A lone arginine stands among the acidic and small nonpolar side chains of this binding site. The target is known only as a cytoplasmic protein, and the sequence may be one domain of it. The binder is an antibody Fv.

Target: MKKIAFFGFTGELMCFAHALFNADEMISRGWDVKVIIEGQSTKLIPVLESDQNPFKAIWLKLKDAGVISVCRACANKMGTLNEAAELGLEIDADLLGHPSISKYIGNGYEIVTI

Starting design: VH: QVQLQESGAEVMKPGASVKISCKATGYDITDDYIEWVKQRPGHGLEWIGEIRPRSGVAYYNEKFKGKATFTADTSSNTAYMQLSSLTSEDSAVYYCARFKSGHEYWGQGTTLTVSS VL: DIELTQSPATLSVTPGDSVSLSCRASQSVDSVLHWYQQKSHESPRLLIKYASTLASGIPSRFSGSGSGTDFTLSINSVETEDFGMYFCQQRLSRPRTFGGGTKLEIK

Predicted complex (target, then binder):
Amino acid sequence: MKKIAFFGFTGELMCFAHALFNADEMISRGWDVKVIIEGQSTKLIPVLESDQNPFKAIWLKLKDAGVISVCRACANKMGTLNEAAELGLEIDADLLGHPSISKYIGNGYEIVTI
Amino acid sequence: QVQLQESGAEVMKPGASVKISCKATGYDITDDYIEWVKQRPGHGLEWIGEIRPRSGVAYYNEKFKGKATFTADTSSNTAYMQLSSLTSEDSAVYYCARFKSGHEYWGQGTTLTVSS
Amino acid sequence: DIELTQSPATLSVTPGDSVSLSCRASQSVDSVLHWYQQKSHESPRLLIKYASTLASGIPSRFSGSGSGTDFTLSINSVETEDFGMYFCQQRLSRPRTFGGGTKLEIK
């Protein structure tokens, strides 16, 4: 069974949507998939929840599957931490307030950054 | 206009099970999660957990694993909490709640009395 | 679990007094801390969201401050309708947790 962790850094909705498309397809193969919202992508959280988001359906599917987590420090700096917490997204702060990439590698995940 | 309406008060015997309903009006319950909260006199408020109605994925406070089970029926816009193996410690008021964009909505509470 | 400790457990005051209620978290919750009022036989009512933002319809005599681990709810010139229980809640992480409450009662 493959284990994949997508780290979304860049903050572009179209780029992030590819993480969602691939995560969904990989989950359908029975793979263990995580999607981590980092850096500038933490600003996308309210955008992803908007009715104007053309990718809202797949966003909600993956959110409800429990595979989404959010960098605490980045979301705080970008002003979206409150919404991330209210949505029940996992808040990750393992390394100085940020997700730890080595934790995922150590748990057998291959890392994809976007 | 968002409203959460809970089922009525229950009086139960120890060892029984009960299912409390939480019907949402004014929004689609698949838009967000539903939380459950316990309140006993003198013990304050305890978060039992939450369910995401679209997927059925639930998260439980460790203290309530094995006690509480969450389900949802999206066609009736209703969430449910079942409490099993009731004891006097389960006598409480139970709330369902929802938080969205800094707005909170609470059910009116369901009083459960467990007596021998 | 993030433990919230409220103090004092009870405040006895005369209408018109100004009071402060404390909530201390066992670890930082940043600003993801809410304050609720609960009157007898009622559901909780949100007063302050995100440590310092007044909820809709709440009188301006209520205010909140703090971040990290130390939070304060202030009531300027207590009204008779303000007597009841006050709870803080953190929502940064699961499980969501509440403080034990402060009872505001008439002297």

All structures here, and all verdicts on whether a swap strengthens, weakens or maintains binding, are computed rather than measured. H: and L: mark the binder's heavy and light chains, each numbered sequentially, and residues without a prefix belong to the target. Each variant is built on the baseline, the best design so far, and compared with it.

## Variant 1

Q: Can the L:Y50T variant out-bind the starting design?

A: Yes, it is predicted to, by a wide margin, and it becomes the baseline. This CDR-L2 position rests against N82 as either tyrosine or the much smaller threonine. The gains appear in the heavy chain, where H:Y33 now meets G88, and H:R52 touches K63 and forms a salt bridge with D64. Removing the ring may let the Fv settle differently in this design.

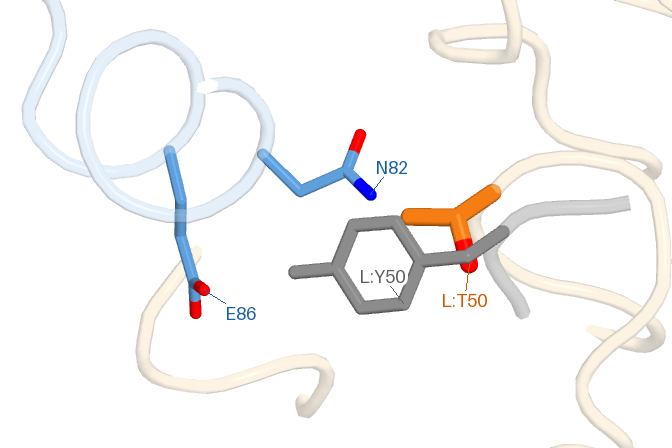
L:Y50T beside N82 and E86, with the old side chain grey, the new one orange and target residues blue. Each close-up shows one of several predicted models, with close polar atoms joined by dashes; a bond that most other predictions lack is treated as absent in the text.

## Variant 2

Q: Does H:Y33F favour or disfavour binding to the target?

A: It is predicted to do neither, so the baseline stays. In CDR-H1, the tyrosine hydrogen-bonds to the E86 backbone and lies against L87 and G88. Phenylalanine lacks the hydroxyl and keeps only the G88 contact, which suggests that the hydrogen bond brings little net benefit.

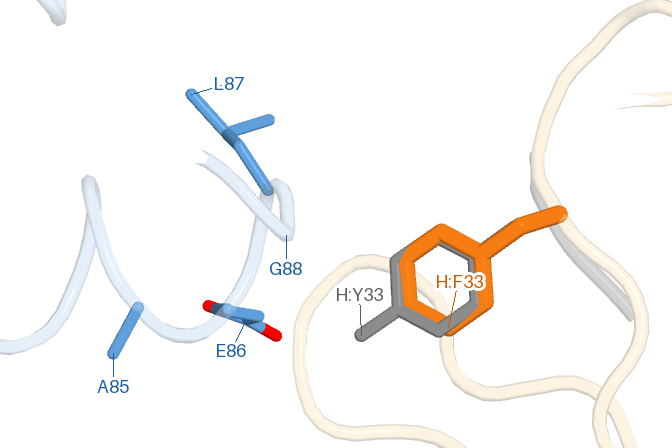
H:Y33F with A85, E86, L87 and G88.

## Variant 3

Q: What is the predicted effect of L:V32L on complex formation?

A: Complex formation is predicted to be disfavoured, and valine stays. This CDR-L1 valine touches L81, while the longer leucine also reaches N82 and A85. More contact need not mean a better fit, and the added bulk may sit awkwardly against the helix.

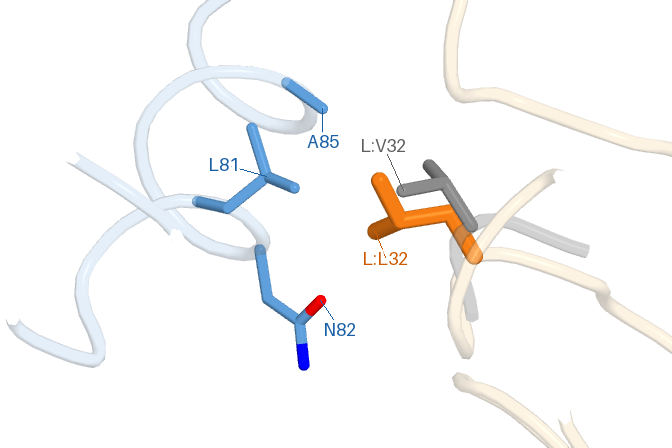
L:V32L with L81, N82 and A85.

## Variant 4

Q: Is binding lost with H:R52K and H:S101D?

A: Yes, predicted binding declines sharply, and neither swap is kept. In CDR-H2, H:R52 pairs with D64 and hydrogen-bonds to the backbone of L87 and G88. Lysine keeps the charge and still touches D64, but it lacks arginine's broad fan of donors and makes none of those bonds.

In CDR-H3, H:S101D loses a backbone hydrogen bond to E86, perhaps because the two acids repel. H:Y33 also lets go of E86, L87 and G88. Either swap could be responsible.

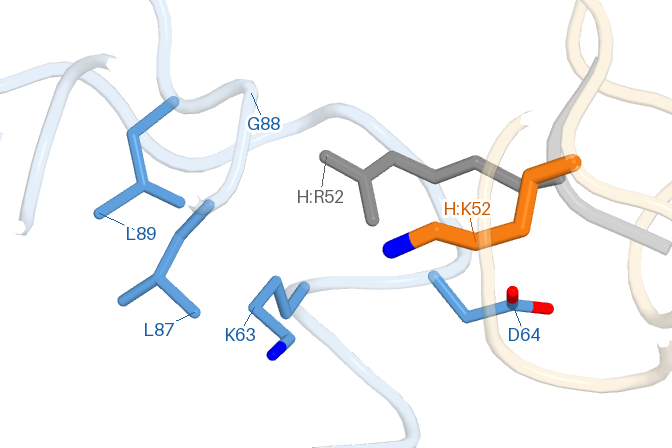
H:R52K with K63, D64, L87 and G88.

## Variant 5

Q: Can the H:F99Q variant out-bind the baseline?

A: No, it is predicted to fall far short and is dropped. The CDR-H3 phenylalanine only grazes E86, yet with glutamine the binder cannot be placed reliably on the target. So slight a contact does not explain the result, though the ring may support the loop's shape.

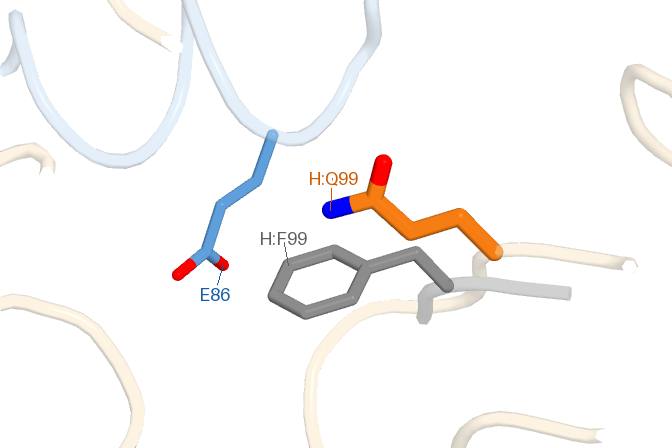
H:F99Q beside E86.

## Variant 6

Q: Do H:S55Y and L:R94S together favour or disfavour binding?

A: They strongly disfavour modelled binding, and both are discarded. H:S55 in CDR-H2 sits against D64 and hydrogen-bonds to its backbone. L:R94 in CDR-L3 bonds to the G88 backbone and forms a salt bridge with E90. The variant has no trustworthy bound arrangement, so its contacts are unknown. Tyrosine could crowd the first spot, and serine is probably too short for the second, but the effects cannot be separated.

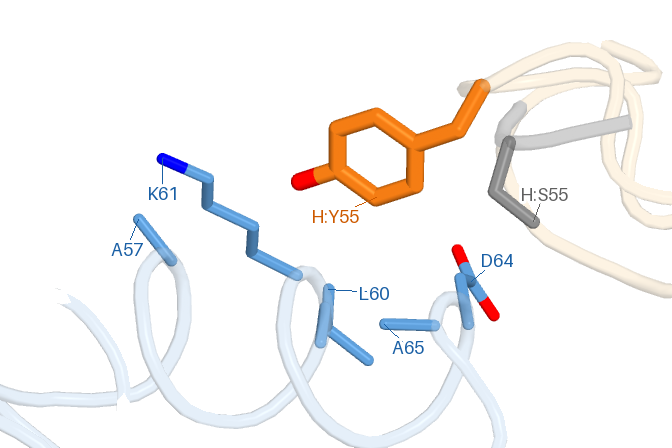
H:S55Y with L60, K61, D64 and A65.

## Variant 7

Q: How should L:D30E with L:S93V affect complex formation?

A: Complex formation is predicted to be favoured, and both swaps enter the baseline. The CDR-L1 aspartate already pairs with R72 and touches L81. Glutamate, one carbon longer, keeps both contacts, lies along R72 and adds a hydrogen bond to N76, although L:S28 loses one to R72.

The CDR-L3 position makes no lasting target contact as either L:S93 or L:V93. Glutamate's reach is therefore a plausible explanation, but this pair does not isolate it.

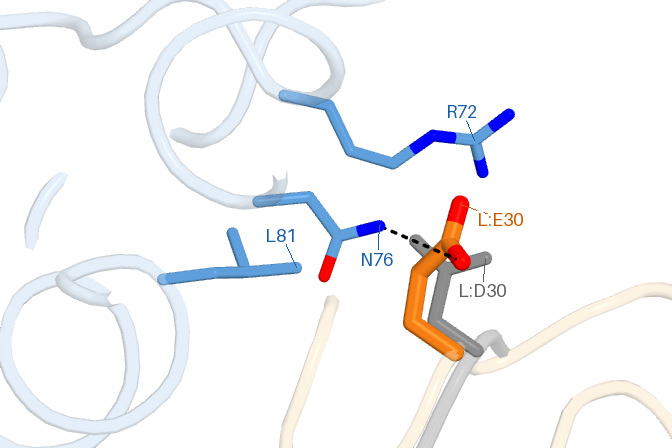
L:D30E with R72, N76 and L81.

## Variant 8

Q: Is binding lost with H:R52E and H:G102N?

A: Yes, computed binding falls steeply, and the baseline holds. H:R52E puts a negative charge near D64 in place of a salt bridge and gives up the bonds to L87 and G88. In CDR-H3, H:G102N loses glycine's backbone hydrogen bond to E86.

Other contacts shift too: L:R91 gains a salt bridge with E86, H:Y33 loses its bond to that residue, and H:R54 approaches the like-charged K63. Charge repulsion and the loss of a flexible glycine may both contribute.

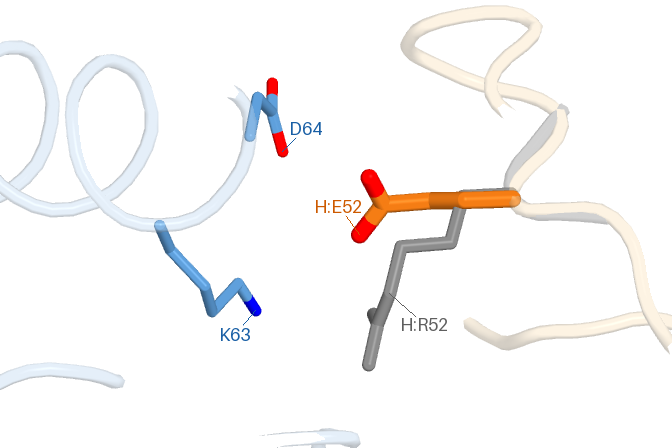
H:R52E with K63 and D64, the old binder overlaid on the new pose.

## Variant 9

Q: Can a variant with H:Y33F and H:V57R out-bind the baseline?

A: No, it is expected to fall short and is set aside. Phenylalanine again keeps only the G88 contact. In CDR-H2, H:V57R retains valine's contact with A65 and adds a hydrogen bond to its backbone. Elsewhere, L:R94 settles against G88 while L:L92 parts from R72. Because H:Y33F alone is about neutral on an earlier baseline, suspicion falls on the arginine.

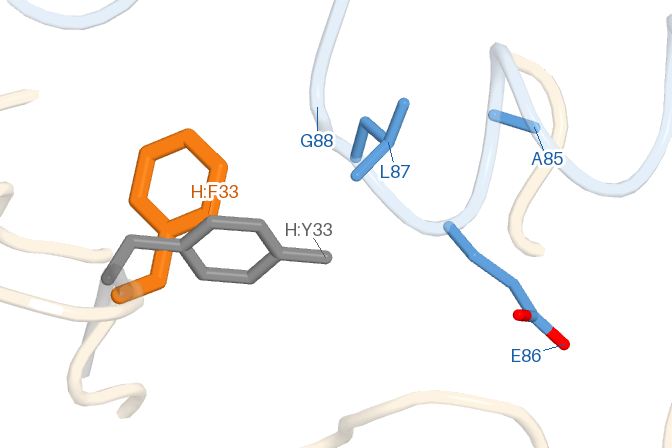
H:Y33F beside the stretch from A85 to G88.

## Variant 10

Q: Do H:R52Q and L:T50K favour or disfavour binding?

A: They are predicted to disfavour it heavily, so neither is carried forward. Neutral glutamine touches D64 but lacks arginine's salt bridge and backbone bonds. Lysine rests against N82, as threonine does. Both H:Y33 and H:S101 lose their hydrogen bonds to E86. The lost contacts lie in the heavy chain, but the light-chain swap may share the blame.

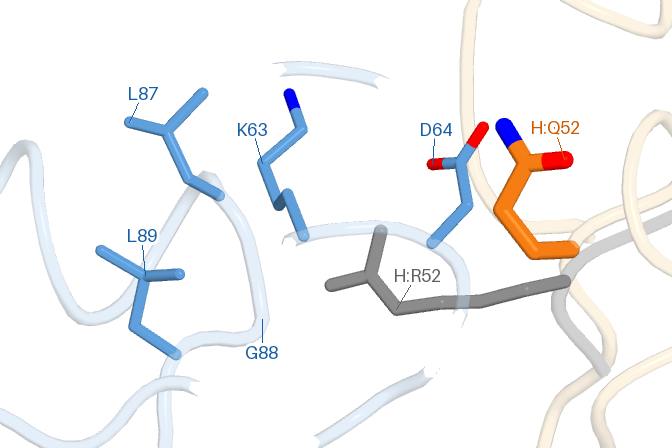
H:R52Q with K63, D64, L87 and G88.

## Variant 11

Q: What do H:R52N and L:T50Y do to complex formation?

A: They are predicted to leave it about unaffected, and the baseline stays. Asparagine trades arginine's network for a hydrogen bond to D64. The restored tyrosine still touches N82 and now hydrogen-bonds to E86. Meanwhile, H:Y33 loses E86 and L87, and H:V57 loses A65.

The new bonds may offset these losses. The tie suggests that H:R52 is replaceable in some settings, and that the cost of L:Y50 depends on the rest of the design.

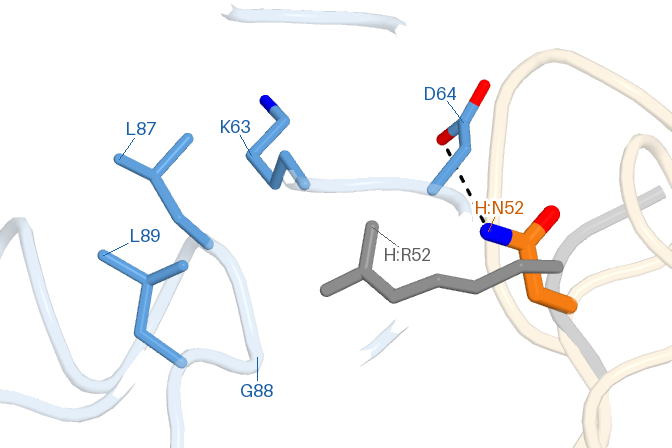
H:R52N with K63, D64, L87 and G88.

## Variant 12

Q: Is binding lost with H:V57R alone?

A: Yes, predicted binding declines, and valine remains. Arginine keeps the A65 contact, bonds to its backbone and reaches G66. L:V32 also gains contact with N82, and L:R96 bonds to the A85 backbone. These gains do not explain the decline, though confining a long, charged side chain without an acidic partner may be costly. This swap could by itself account for variant 9.

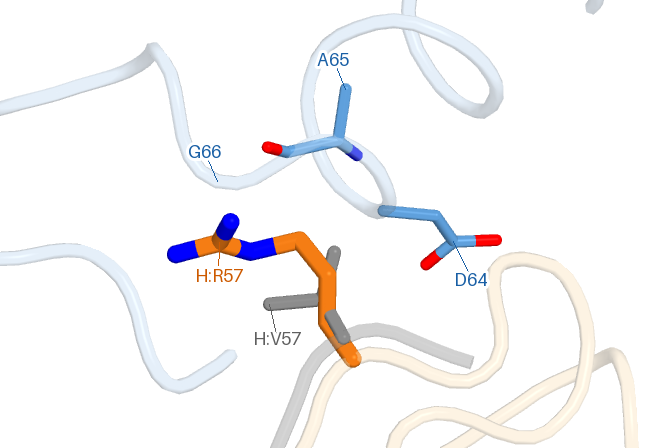
H:V57R with D64, A65 and G66.

## Variant 13

Q: Can a variant with H:Y59A and L:R91N out-bind the baseline?

A: No, its modelled binding is weaker, and it is not kept. H:Y59 in CDR-H2 just brushes G66, and alanine makes no steady contact. In CDR-L3, L:R91 and its replacement both merely skim A85. Yet H:R52 loses its salt bridge with D64, and H:Y33 its bond to E86. One or both of these large side chains may help position the residues that engage the target.

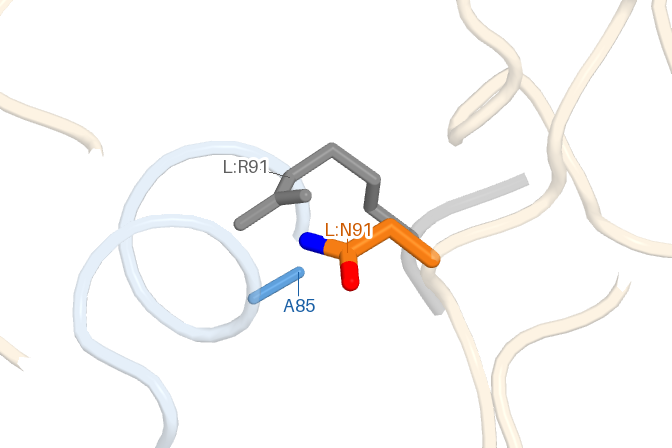
L:R91N beside A85.

## Variant 14

Q: Does L:E30T favour or disfavour binding?

A: It greatly disfavours predicted binding, so glutamate stays. Short, neutral threonine keeps the L81 contact but loses the salt bridge and packing with R72, along with the hydrogen bond to N76. L:V32 also slips off L81, and L:L92 off R72. As a single swap, this is good evidence that an acid facing R72 anchors the light chain.

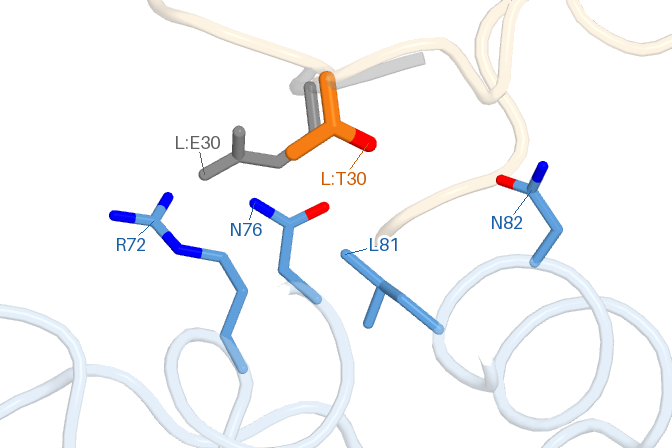
L:E30T with R72, N76, L81 and N82.

## Variant 15

Q: What is the predicted effect of H:G102A with L:R94S on complex formation?

A: Complex formation is predicted to be strongly disfavoured, and the baseline stands. Alanine loses glycine's backbone bond to E86, and serine loses arginine's links to G88 and E90. The bond from H:S101 to E86 and the salt bridge from H:R52 to D64 also disappear. Both variants containing L:R94S fare very poorly, but each carries a second swap, so its own share is uncertain.

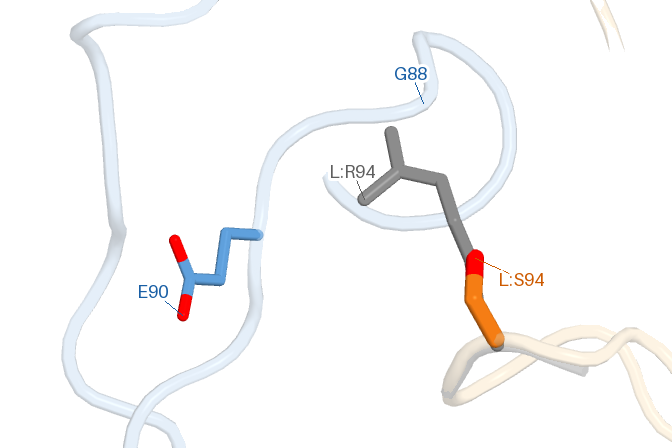
L:R94S with G88 and E90.

## The final design

The best design is variant 7, which carries L:Y50T, L:D30E and L:S93V. It is predicted to bind far better than the start, and its interface is modelled with moderate confidence.

Final design: VH: QVQLQESGAEVMKPGASVKISCKATGYDITDDYIEWVKQRPGHGLEWIGEIRPRSGVAYYNEKFKGKATFTADTSSNTAYMQLSSLTSEDSAVYYCARFKSGHEYWGQGTTLTVSS VL: DIELTQSPATLSVTPGDSVSLSCRASQSVESVLHWYQQKSHESPRLLIKTASTLASGIPSRFSGSGSGTDFTLSINSVETEDFGMYFCQQRLVRPRTFGGGTKLEIK

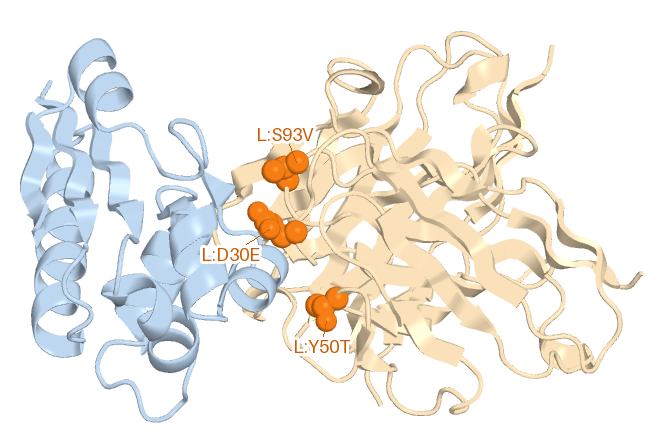
The whole final complex, with the target pale blue, the binder pale orange and the side chains that differ from the start as orange spheres.

## What this target wants

On the light chain, the predictions favour an acid with the reach of L:E30 to engage R72 and N76, with nonpolar L:V32 and L:L92 against L81. Compact L:T50 suits the spot beside N82, although tyrosine ties when paired with H:R52N. L:R94 offers a long, positive side chain to E90 and the G88 backbone.

On the heavy chain, the favoured design surrounds D64 with hydrogen-bond donors from H:R52, H:R54 and H:S55, while the backbone of small H:S101 and H:G102 meets E86. The ring of H:F99 appears worth keeping despite its slight contact, whereas H:Y33 can spare its hydroxyl.

The predictions argue against removing the acid opposite R72, and against adding bulk through L:V32L or H:V57R, even though both add contacts. Less directly, paired swaps warn against placing an acid beside D64, enlarging H:S55 or H:G102, and shortening L:R94.